# Nanobody substitutions against Arabidopsis glycosyltransferase family protein 64 C3

The target was glycosyltransferase family protein 64 C3 from Arabidopsis thaliana.

Target sequence: DPDPCDATNQREFQKLRSDQITVLINGYSEYRIPLLQTIVASYSSSSIVSSILVLWGNPSTPDQLLDQLYQNLTQYSPGSASISLIQQSSSSLNARFLPRSSVDTRAVLICDDDVEIDQRSLEFAFSVWKSNPDRLVGTFVRSHGFDLQGKEWIYTVHPDKYSIVLTKFMMMKQDYLFEYSCKGGVEMEEMRMIVDQMRNCEDILMNFVAADRLRAGPIMVGAERVRDWGDARNEEVEERVRDVGLSSRRVEHRKRRGNCIREFHRVMGKMPLMYSYGKVVNSVGEQGLCRKAGKLVFCDRD

Starting nanobody, numbered sequentially along the chain: QVQLVESGGALVQPGGSLRLSCAASGFTFSDYWMSWYRQAPGKEREWVAGISGSGGYTYYEDSVKGRFTISRDDARNTVYLQMNSLKPEDTAVYYCARELYYDSSGEGYFDYWGQGTQVTVSS

Folding the sequences together gives this model.
Amino acid sequence: DPDPCDATNQREFQKLRSDQITVLINGYSEYRIPLLQTIVASYSSSSIVSSILVLWGNPSTPDQLLDQLYQNLTQYSPGSASISLIQQSSSSLNARFLPRSSVDTRAVLICDDDVEIDQRSLEFAFSVWKSNPDRLVGTFVRSHGFDLQGKEWIYTVHPDKYSIVLTKFMMMKQDYLFEYSCKGGVEMEEMRMIVDQMRNCEDILMNFVAADRLRAGPIMVGAERVRDWGDARNEEVEERVRDVGLSSRRVEHRKRRGNCIREFHRVMGKMPLMYSYGKVVNSVGEQGLCRKAGKLVFCDRD
Amino acid sequence: QVQLVESGGALVQPGGSLRLSCAASGFTFSDYWMSWYRQAPGKEREWVAGISGSGGYTYYEDSVKGRFTISRDDARNTVYLQMNSLKPEDTAVYYCARELYYDSSGEGYFDYWGQGTQVTVSS
């Protein structure tokens, strides 16, 4: 295995493609393969997408199924984007951020296998990123907060501010792959180990990396149509998943991610996350209002 | 092949203690996070406590924090829930569950559950 962190592999920003993006999309569940194929096809049809790397994280998937998946991804994807299926050598969530020599674009889009976004909104997000290339840009956001009663950092949602972009849709400068995976010494090594132990929170750690480097928060962008099929899991949910109430799963999830924030704060000795207060939208001539089917509605509702 | 078998449920008086066990087989136990859930009559199954694969991280639902302790013994492939200061509202069937290994795009899934063990705290 070549060393992805070899300094000779850190590419000069000005020599990378500026007109397109590389999509890095995680896959794990065999149940989501049809959705993954749809999402890849959608991204591949955009002229701004140079390549799509499907990062397959389930080590137990039979080679025959992976061969079939690859054939389907390439056969049913209509654009000119190159498509790769990469079986990851480990199940570590940190591996989604490994530098890869095949990424020749300034921007990368980190995304999950359960989010669809329309092409115009993808292009808009890229335009926003191009004006802010050092910032994380995404459509799904959350916040850190300090719980005064518990005297601890928490993972939460605020109505009017945010500090964390989720890997459901996270556009960023390619350089952050090196920053996350290859730099930061023993502190970053410990924080990546925490991600492995928690089997969660690589997105939060990437937000820590970006905020610490920039001293600035991320940017939320609106989309005309975005579908989070993670909520639609109830339509194709296995019986075992349906045994647990959604609020109970959200509580466990929030506590685990709150633990990550506290551990990253402990390791770094500071809280680098910074709040952002605005959402950038592709205006259609109205201040947050759009005409749909003869009605004025807020544009961020689909 | 994957099996989770809970045991240790009993009838106990308020203020009492009970230790639940969950014996696991059919998978590499140390690779997986494990949780305890409970289901009281007429209610949804709710999360109680979780423990990381290494055992280094534990966390609890607020109503049990300080009273319940989750632990694991990888040599015996077993997860425990030590329940102290039991209250009538702790009455439920208790289940252990294996977390589905999944990337950060997903929420935690539990793909295997035990049959449950009844805990009754009588007034």
């Amino acid at each position: 295995d070549p060393d992805p962190c070899d300094a000779t592999n850190q590419r000069e920003f000005q020599k990378l493609r500026s007109d397109q993006i590389t999509v890095l999309i995680n896959g794990y569940s065999e149940y989501r393969i049809p959705l993954l194929q749809t999402i890849v096809a959608s991204y591949s049809s955009s002229s701004i997408v140079s390549s799509i790397l499907v990062l397959w994280g389930n080590p137990s998937t039979p080679d025959q199924l992976l061969d079939q998946l690859y054939q389907n991804l390439t056969q049913y994807s209509p654009g000119s984007a190159s498509i790769s299926l990469i079986q990851q050598s480990s199940s570590s969530l940190n591996a989604r951020f490994l530098p890869r020599s095949s990424v020749d674009t300034r921007a990368v889009l980190i995304c999950d296998d359960d989010v669809e976004i329309d092409q115009r909104s993808l292009e808009f997000a890229f335009s926003v990123w191009k004006s802010n290339p050092d910032r994380l840009v995404g459509t799904f956001v959350r916040s850190h907060g300090f719980d005064l009663q518990g005297k601890e950092w928490i993972y939460t949602v605020h109505p009017d501010k945010y500090s964390i972009v989720l890997t459901k849709f996270m556009m960023m400068k390619q350089d952050y792959l090196f920053e996350y995976s290859c730099k930061g010494g023993v502190e970053m090594e410990e924080m990546r180990m925490i991600v492995d132990q928690m089997r969660n929170c690589e997105d939060i750690l990437m937000n820590f990396v970006a905020a610490d480097r920039l001293r600035a928060g991320p940017i939320m962008v609106g989309a005309e149509r975005v579908r989070d099929w993670g909520d639609a899991r109830n339509e194709e949910v296995e019986e075992r998943v349906r045994d647990v109430g959604l609020s109970s799963r959200r509580v466990e999830h929030r506590k685990r991610r709150g633990n990550c924030i506290r551990e990253f704060h402990r390791v770094m000795g500071k809280m680098p996350l910074m709040y952002s207060y605005g959402k950038v939208v592709n205006s259609v001539g109205e201040q947050g209002l759009c005409r749909k089917a003869g009605k004025l509605v807020f544009c961020d509702r689909d | 092949q994957v099996q989770l078998v809970e045991s240790g449920g009993a009838l106990v008086q308020p203020g009492g203690s009970l230790r639940l066990s969950c014996a696991a087989s059919g998978f590499t136990f140390s690779d997986y996070w494990m949780s305890w859930y409970r289901q009281a009559p007429g209610k949804e199954r709710e999360w109680v406590a979780g423990i990381s694969g290494s055992g280094g991280y534990t966390y609890y639902e607020d109503s049990v924090k300080g009273r319940f302790t989750i632990s694991r013994d990888d040599a015996r492939n077993t997860v425990y829930l030590q329940m102290n200061s039991l209250k009538p509202e702790d009455t439920a069937v208790y289940y252990c569950a294996r977390e589905l290994y999944y990337d950060s795009s997903g929420e935690g899934y539990f793909d295997y559950w035990g049959q449950g063990t009844q805990v009754t705290v009588s007034s």

All structures and effects on binding were computed, and none was tested experimentally.

## 1. Mutant G108W

G108W put a bulky tryptophan in CDR3, replacing a glycine that only grazed target R249. Computationally, the mutant bound comparably to the starting design, which remained the reference, the best design so far.

W108 lay against target R32, W229 and G230, but the pose shifted and binder W33 lost contacts with target Q197 and M198. Gains and losses may have cancelled.

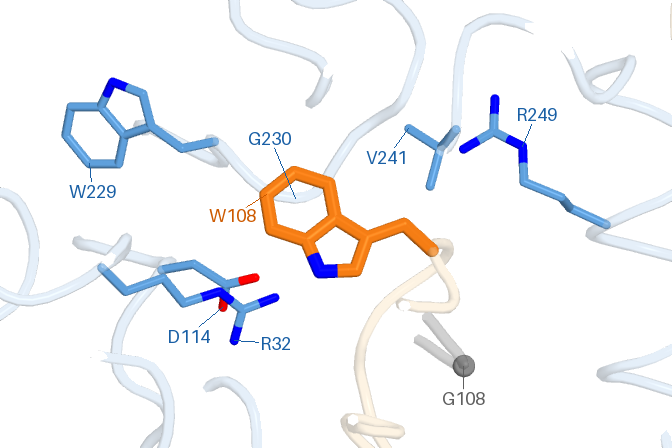
G108W near target R32, W229 and G230, with the old binder overlaid on the new pose, the old side chain gray, the new one orange and target residues blue. Throughout, dashed lines are the polar contacts of just the one model drawn; some don't hold up in repeat predictions, and the text doesn't count them.

## 2. Mutant G50D, V79L

Neither G50 in CDR2 nor V79 in the framework had touched the target consistently. The mutant's predicted affinity was similar to that of the reference, and neither substitution was kept.

D50 formed a salt bridge with target R256 but also pressed against the acidic target E252, so repulsion may have offset attraction in this shifted pose. L79 made no lasting contact.

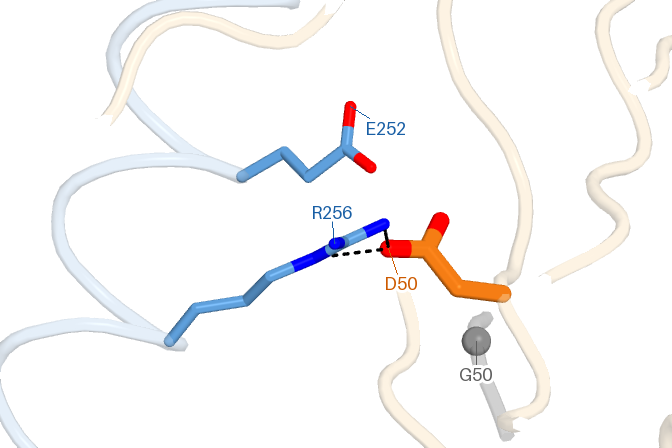
G50D with target E252 and R256.

## 3. Mutant S105D, Y109W

Both substitutions were in CDR3, where S105 had brushed target D114 and K168, and Y109 had rested on target V241. The predicted verdict was reduced binding, and the pair was dropped.

The mutant could not be placed reliably on the target, so contacts could not explain the loss or assign it to either substitution.

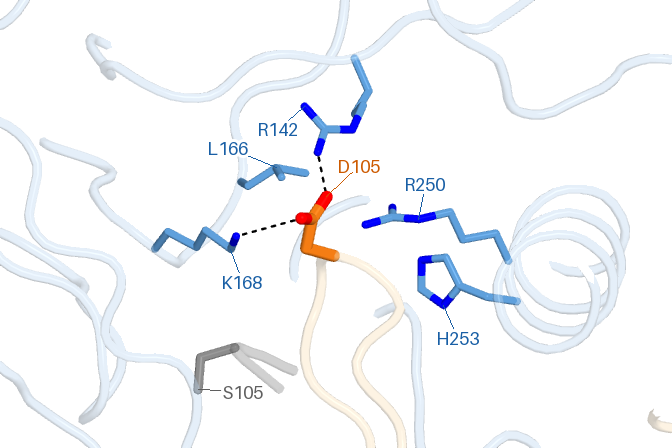
S105D with target R142, L166, K168 and H253, the old binder overlaid on the new pose.

## 4. Mutant G50D, D103S

This mutant added an aspartate to CDR2 and removed one from CDR3, at positions with no stable target contact. It was predicted to bind far more tightly than the reference and replaced it.

D50 bridged to both R249 and R256 of the target, although target E252 was still close. S103 made no lasting contact. The double salt bridge may have helped, as may the removal of charge at 103. G50D had brought no gain alongside V79L, which suggested a role for D103S, but neither was tried alone.

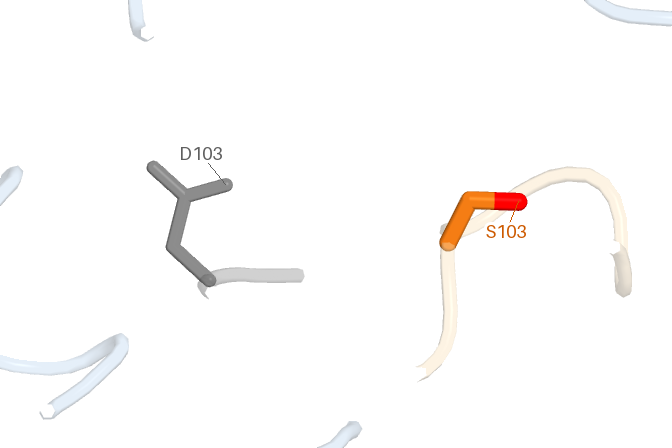
D103S, with the old binder overlaid on the new pose and no target residue near enough to draw.

## 5. Mutant R76K, N84D, S103D

Two framework substitutions accompanied the return of aspartate to CDR3 position 103. None of the old residues had engaged the target consistently. In the calculations, the mutant bound less favorably than the reference and was set aside.

K76 and D84 stayed out of the interface. D103 paired with target R32 but approached the like-charged target D114, and as the pose moved, binder Y59 and F110 lost packing against target K255 and R249, respectively. S103D was the likeliest cause, though it was not isolated.

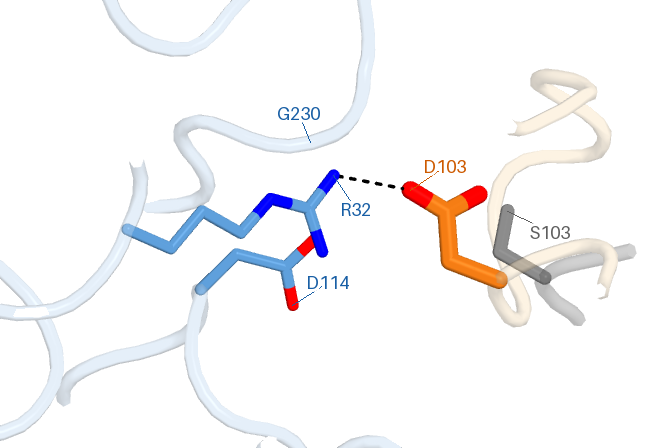
S103D with target R32, D114 and G230.

## 6. Mutant A49S, N84D

A49 and N84 were framework residues without persistent target contacts. Modeled affinity was about level with the reference, which stood.

Neither new side chain engaged the target. In a shifted pose, binder D31 and Y32 gained hydrogen bonds to target S91 and Y28, while binder W33 lost its bond to the backbone of target Q197, apparently an even trade.

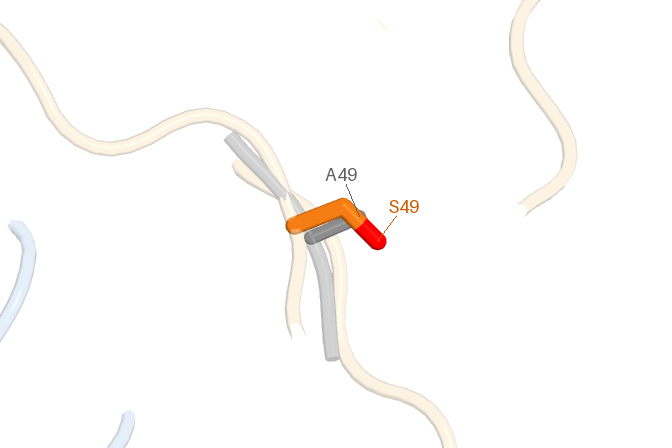
A49S, with no target residue close enough to show.

## 7. Mutant N84D

N84D alone placed a negative charge at a framework site that had no steady hold on the target. The computed verdict was essentially unchanged binding, and the substitution was not retained.

The pose moved, but D84 found no partner. This made N84D a less likely cause of the loss in mutant 5.

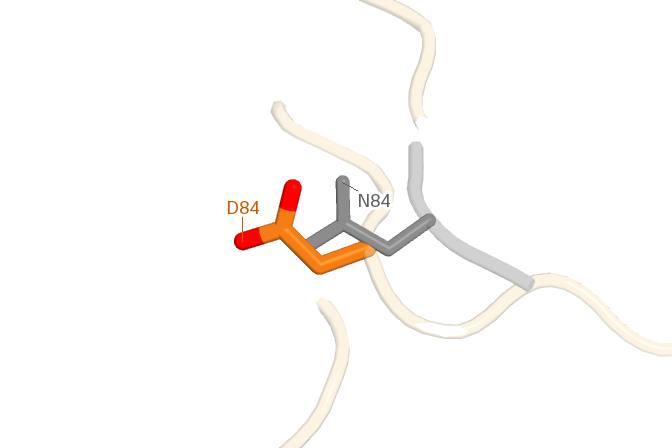
N84D, with no target residue within drawing distance.

## 8. Mutant V5Q, A75V, L100G

Framework residues V5 and A75 had no regular target contact, whereas L100 in CDR3 had leaned on target Y28. The mutant was expected to bind more tightly than the reference, and all three substitutions were carried forward.

Q5 and V75 stayed off the interface, and G100 only skimmed target Y28 and R199. However, binder R98 and D111 gained hydrogen bonds to target Y28, and binder Y101 reached target L93. Removing the leucine may have let the loop settle differently, although a framework contribution could not be excluded.

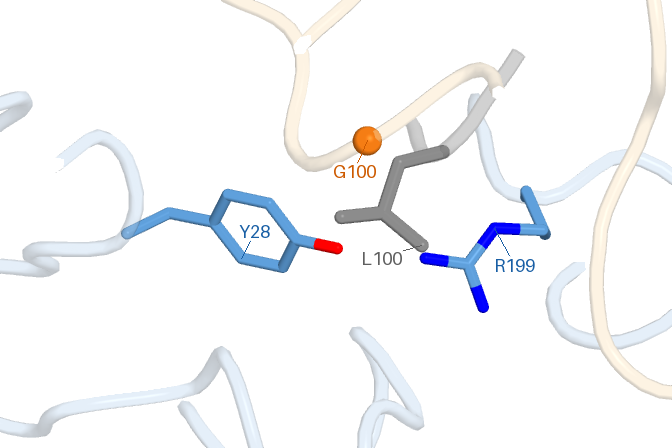
L100G with target Y28 and R199.

## 9. Mutant Y101L, S103D

In CDR3, Y101 had packed against target N26, Y28 and L93, while S103 had lightly touched target D112 and H253. Computationally, the mutant bound much as the reference did, and it was not adopted.

L101 kept only the Y28 contact. The pose shifted, and D103 formed a salt bridge with target R257 near the acidic target E202 and D203. As in mutant 5, this aspartate met both attraction and repulsion, so its net effect probably depended on the surrounding loop.

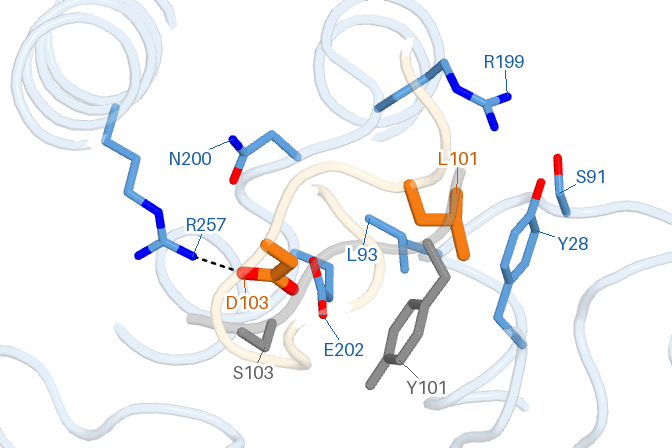
Y101L and S103D with target Y28, L93, E202 and R257.

## 10. Mutant D50E, Y57L

In CDR2, D50 had bridged to target R256 beside target E252, and Y57 had lain against target M198. Predicted affinity was lower than that of the reference, so both substitutions were discarded.

E50 reached target R249 as well as R256 and remained against E252, while L57 still touched M198. In CDR3, Y102 lost contact with target N200 and H253, and S104 with target L166. The longer acid or the missing ring may have disturbed the fit by more than an extra salt bridge could repay.

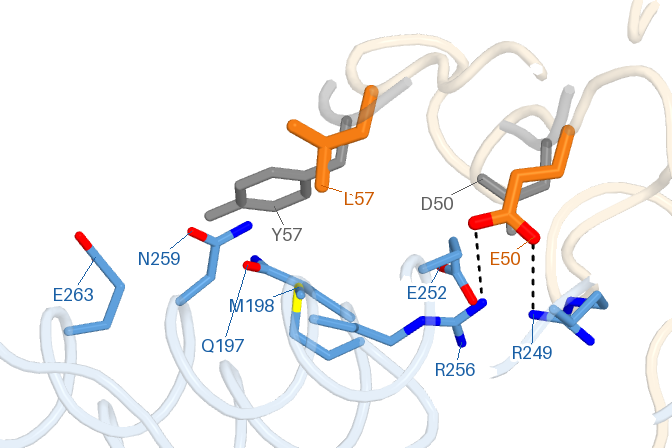
D50E and Y57L with target M198, R249, E252 and R256.

## 11. Mutant Y59F, S105D

Y59 in CDR2 had contacted target E252, K255 and R256 and hydrogen-bonded to target N259. S105 in CDR3 had rested on target K168. The modeled verdict was improved binding, and the mutant became the reference.

F59 gave up the hydrogen bond and packed against target M198, K255, R256 and N259. D105 stayed on K168 and gained a backbone hydrogen bond with target H253, despite lying near target D228. A less polar ring may have suited the methionine and the aliphatic parts of the basic side chains, and an acid may have suited K168, though no salt bridge appeared. Neither substitution was isolated, and S105D had also been part of the unfavorable mutant 3.

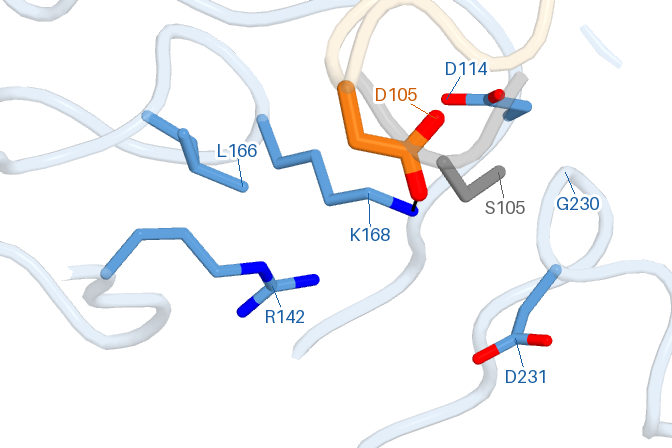
S105D with target D114, R142, L166 and K168.

## 12. Mutant E107A

E107 in CDR3 had made a salt bridge with target R250 and a backbone hydrogen bond with target R249, while sitting near the acidic target D231. The alanine mutant was predicted to bind about as tightly as the reference and was not kept.

A107 touched target G230 and made a backbone hydrogen bond with target R32, and binder R45 gained a salt bridge with target D243. These contacts and the relief of repulsion may have compensated for the lost bridge.

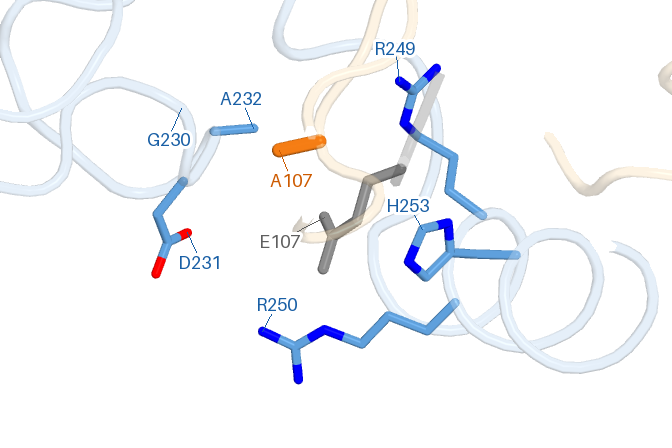
E107A with target G230, D231, R249 and R250.

## 13. Mutant A49S, R76K

These conservative substitutions replaced framework residues that lacked stable target contacts. In the models, the mutant bound comparably to the reference, which was retained.

Neither S49 nor K76 engaged the target, which probably explained the tolerance despite some exchange of contacts elsewhere. The result also pointed away from R76K as the cause of the loss in mutant 5.

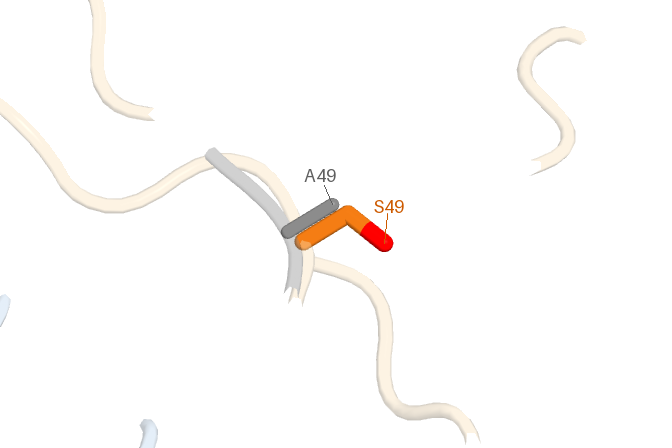
A49S, with no target residue near enough to appear.

## 14. Mutant N84D, G106K

Framework N84 had no regular partner, and G106 in CDR3 had made a backbone hydrogen bond with target H253. Computed affinity was similar to that of the reference, and the pair was not carried forward.

D84 again stayed clear of the target. K106 kept the backbone bond and formed salt bridges with target D112, D113 and D114, but came close to target R32. Binder S104 lost its hydrogen bond to D112, and binder E107 its bridge to target R250. These costs, perhaps with that of desolvating the lysine, may have absorbed the gain.

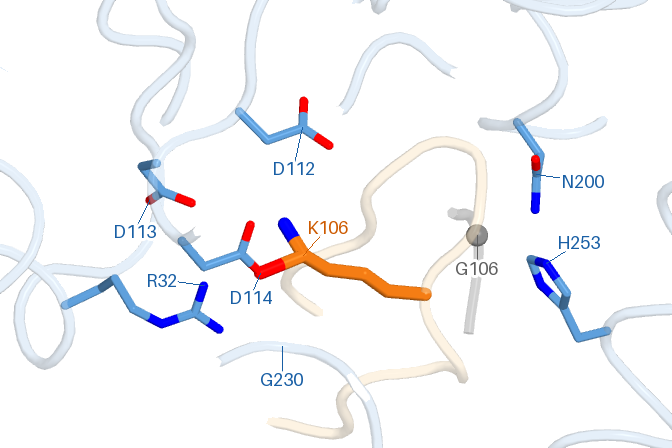
G106K with target R32, D112, D113, D114 and H253.

## Final design and what the predictions favored

The best design was mutant 11, carrying V5Q, G50D, Y59F, A75V, L100G, D103S and S105D. It was predicted to bind far better than the starting nanobody, with a confidently modeled interface.

Final sequence: QVQLQESGGALVQPGGSLRLSCAASGFTFSDYWMSWYRQAPGKEREWVADISGSGGYTFYEDSVKGRFTISRDDVRNTVYLQMNSLKPEDTAVYYCAREGYYSSDGEGYFDYWGQGTQVTVSS

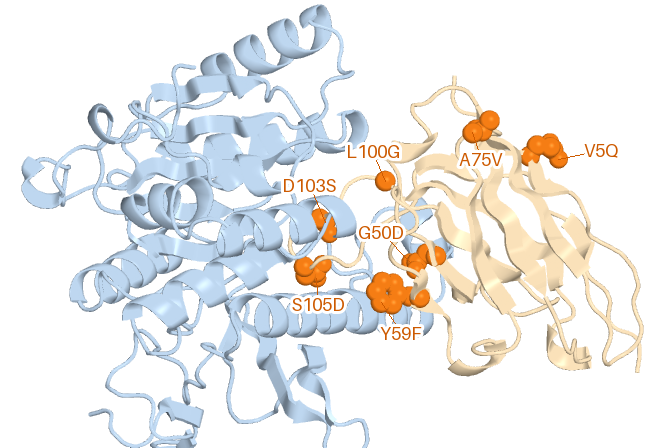
The final complex, with the target pale blue, the binder pale orange and side chains that differ from the start as orange spheres.

The predictions favored acidic and aromatic binder residues along the target's basic helical surface. D50 and E99 paired with target R256, and D62 with target K255. W33, Y57 and F59 gathered around target M198, while W47 covered target S248, V251, E252 and K255. Binder Y37, W113 and Y109 covered target V241 and V244. Many of these positions were never varied, so their importance was inferred from contacts.

In CDR3, the favored combination had small residues at 100 and 103, tyrosines at 101 and 102 against target Y28 and N200, and aspartate at 105. The backbone of residues 105 to 108 hydrogen-bonded with target H253 and R249.

The predictions argued against D50E with Y57L and S105D with Y109W, and restoring D103 never accompanied a gain. Tryptophan at 108, lysine at 106 and mutants confined to the framework offered no computed advantage. On this surface of mixed charges, a new salt bridge had to be weighed against nearby like charges and the contacts it displaced.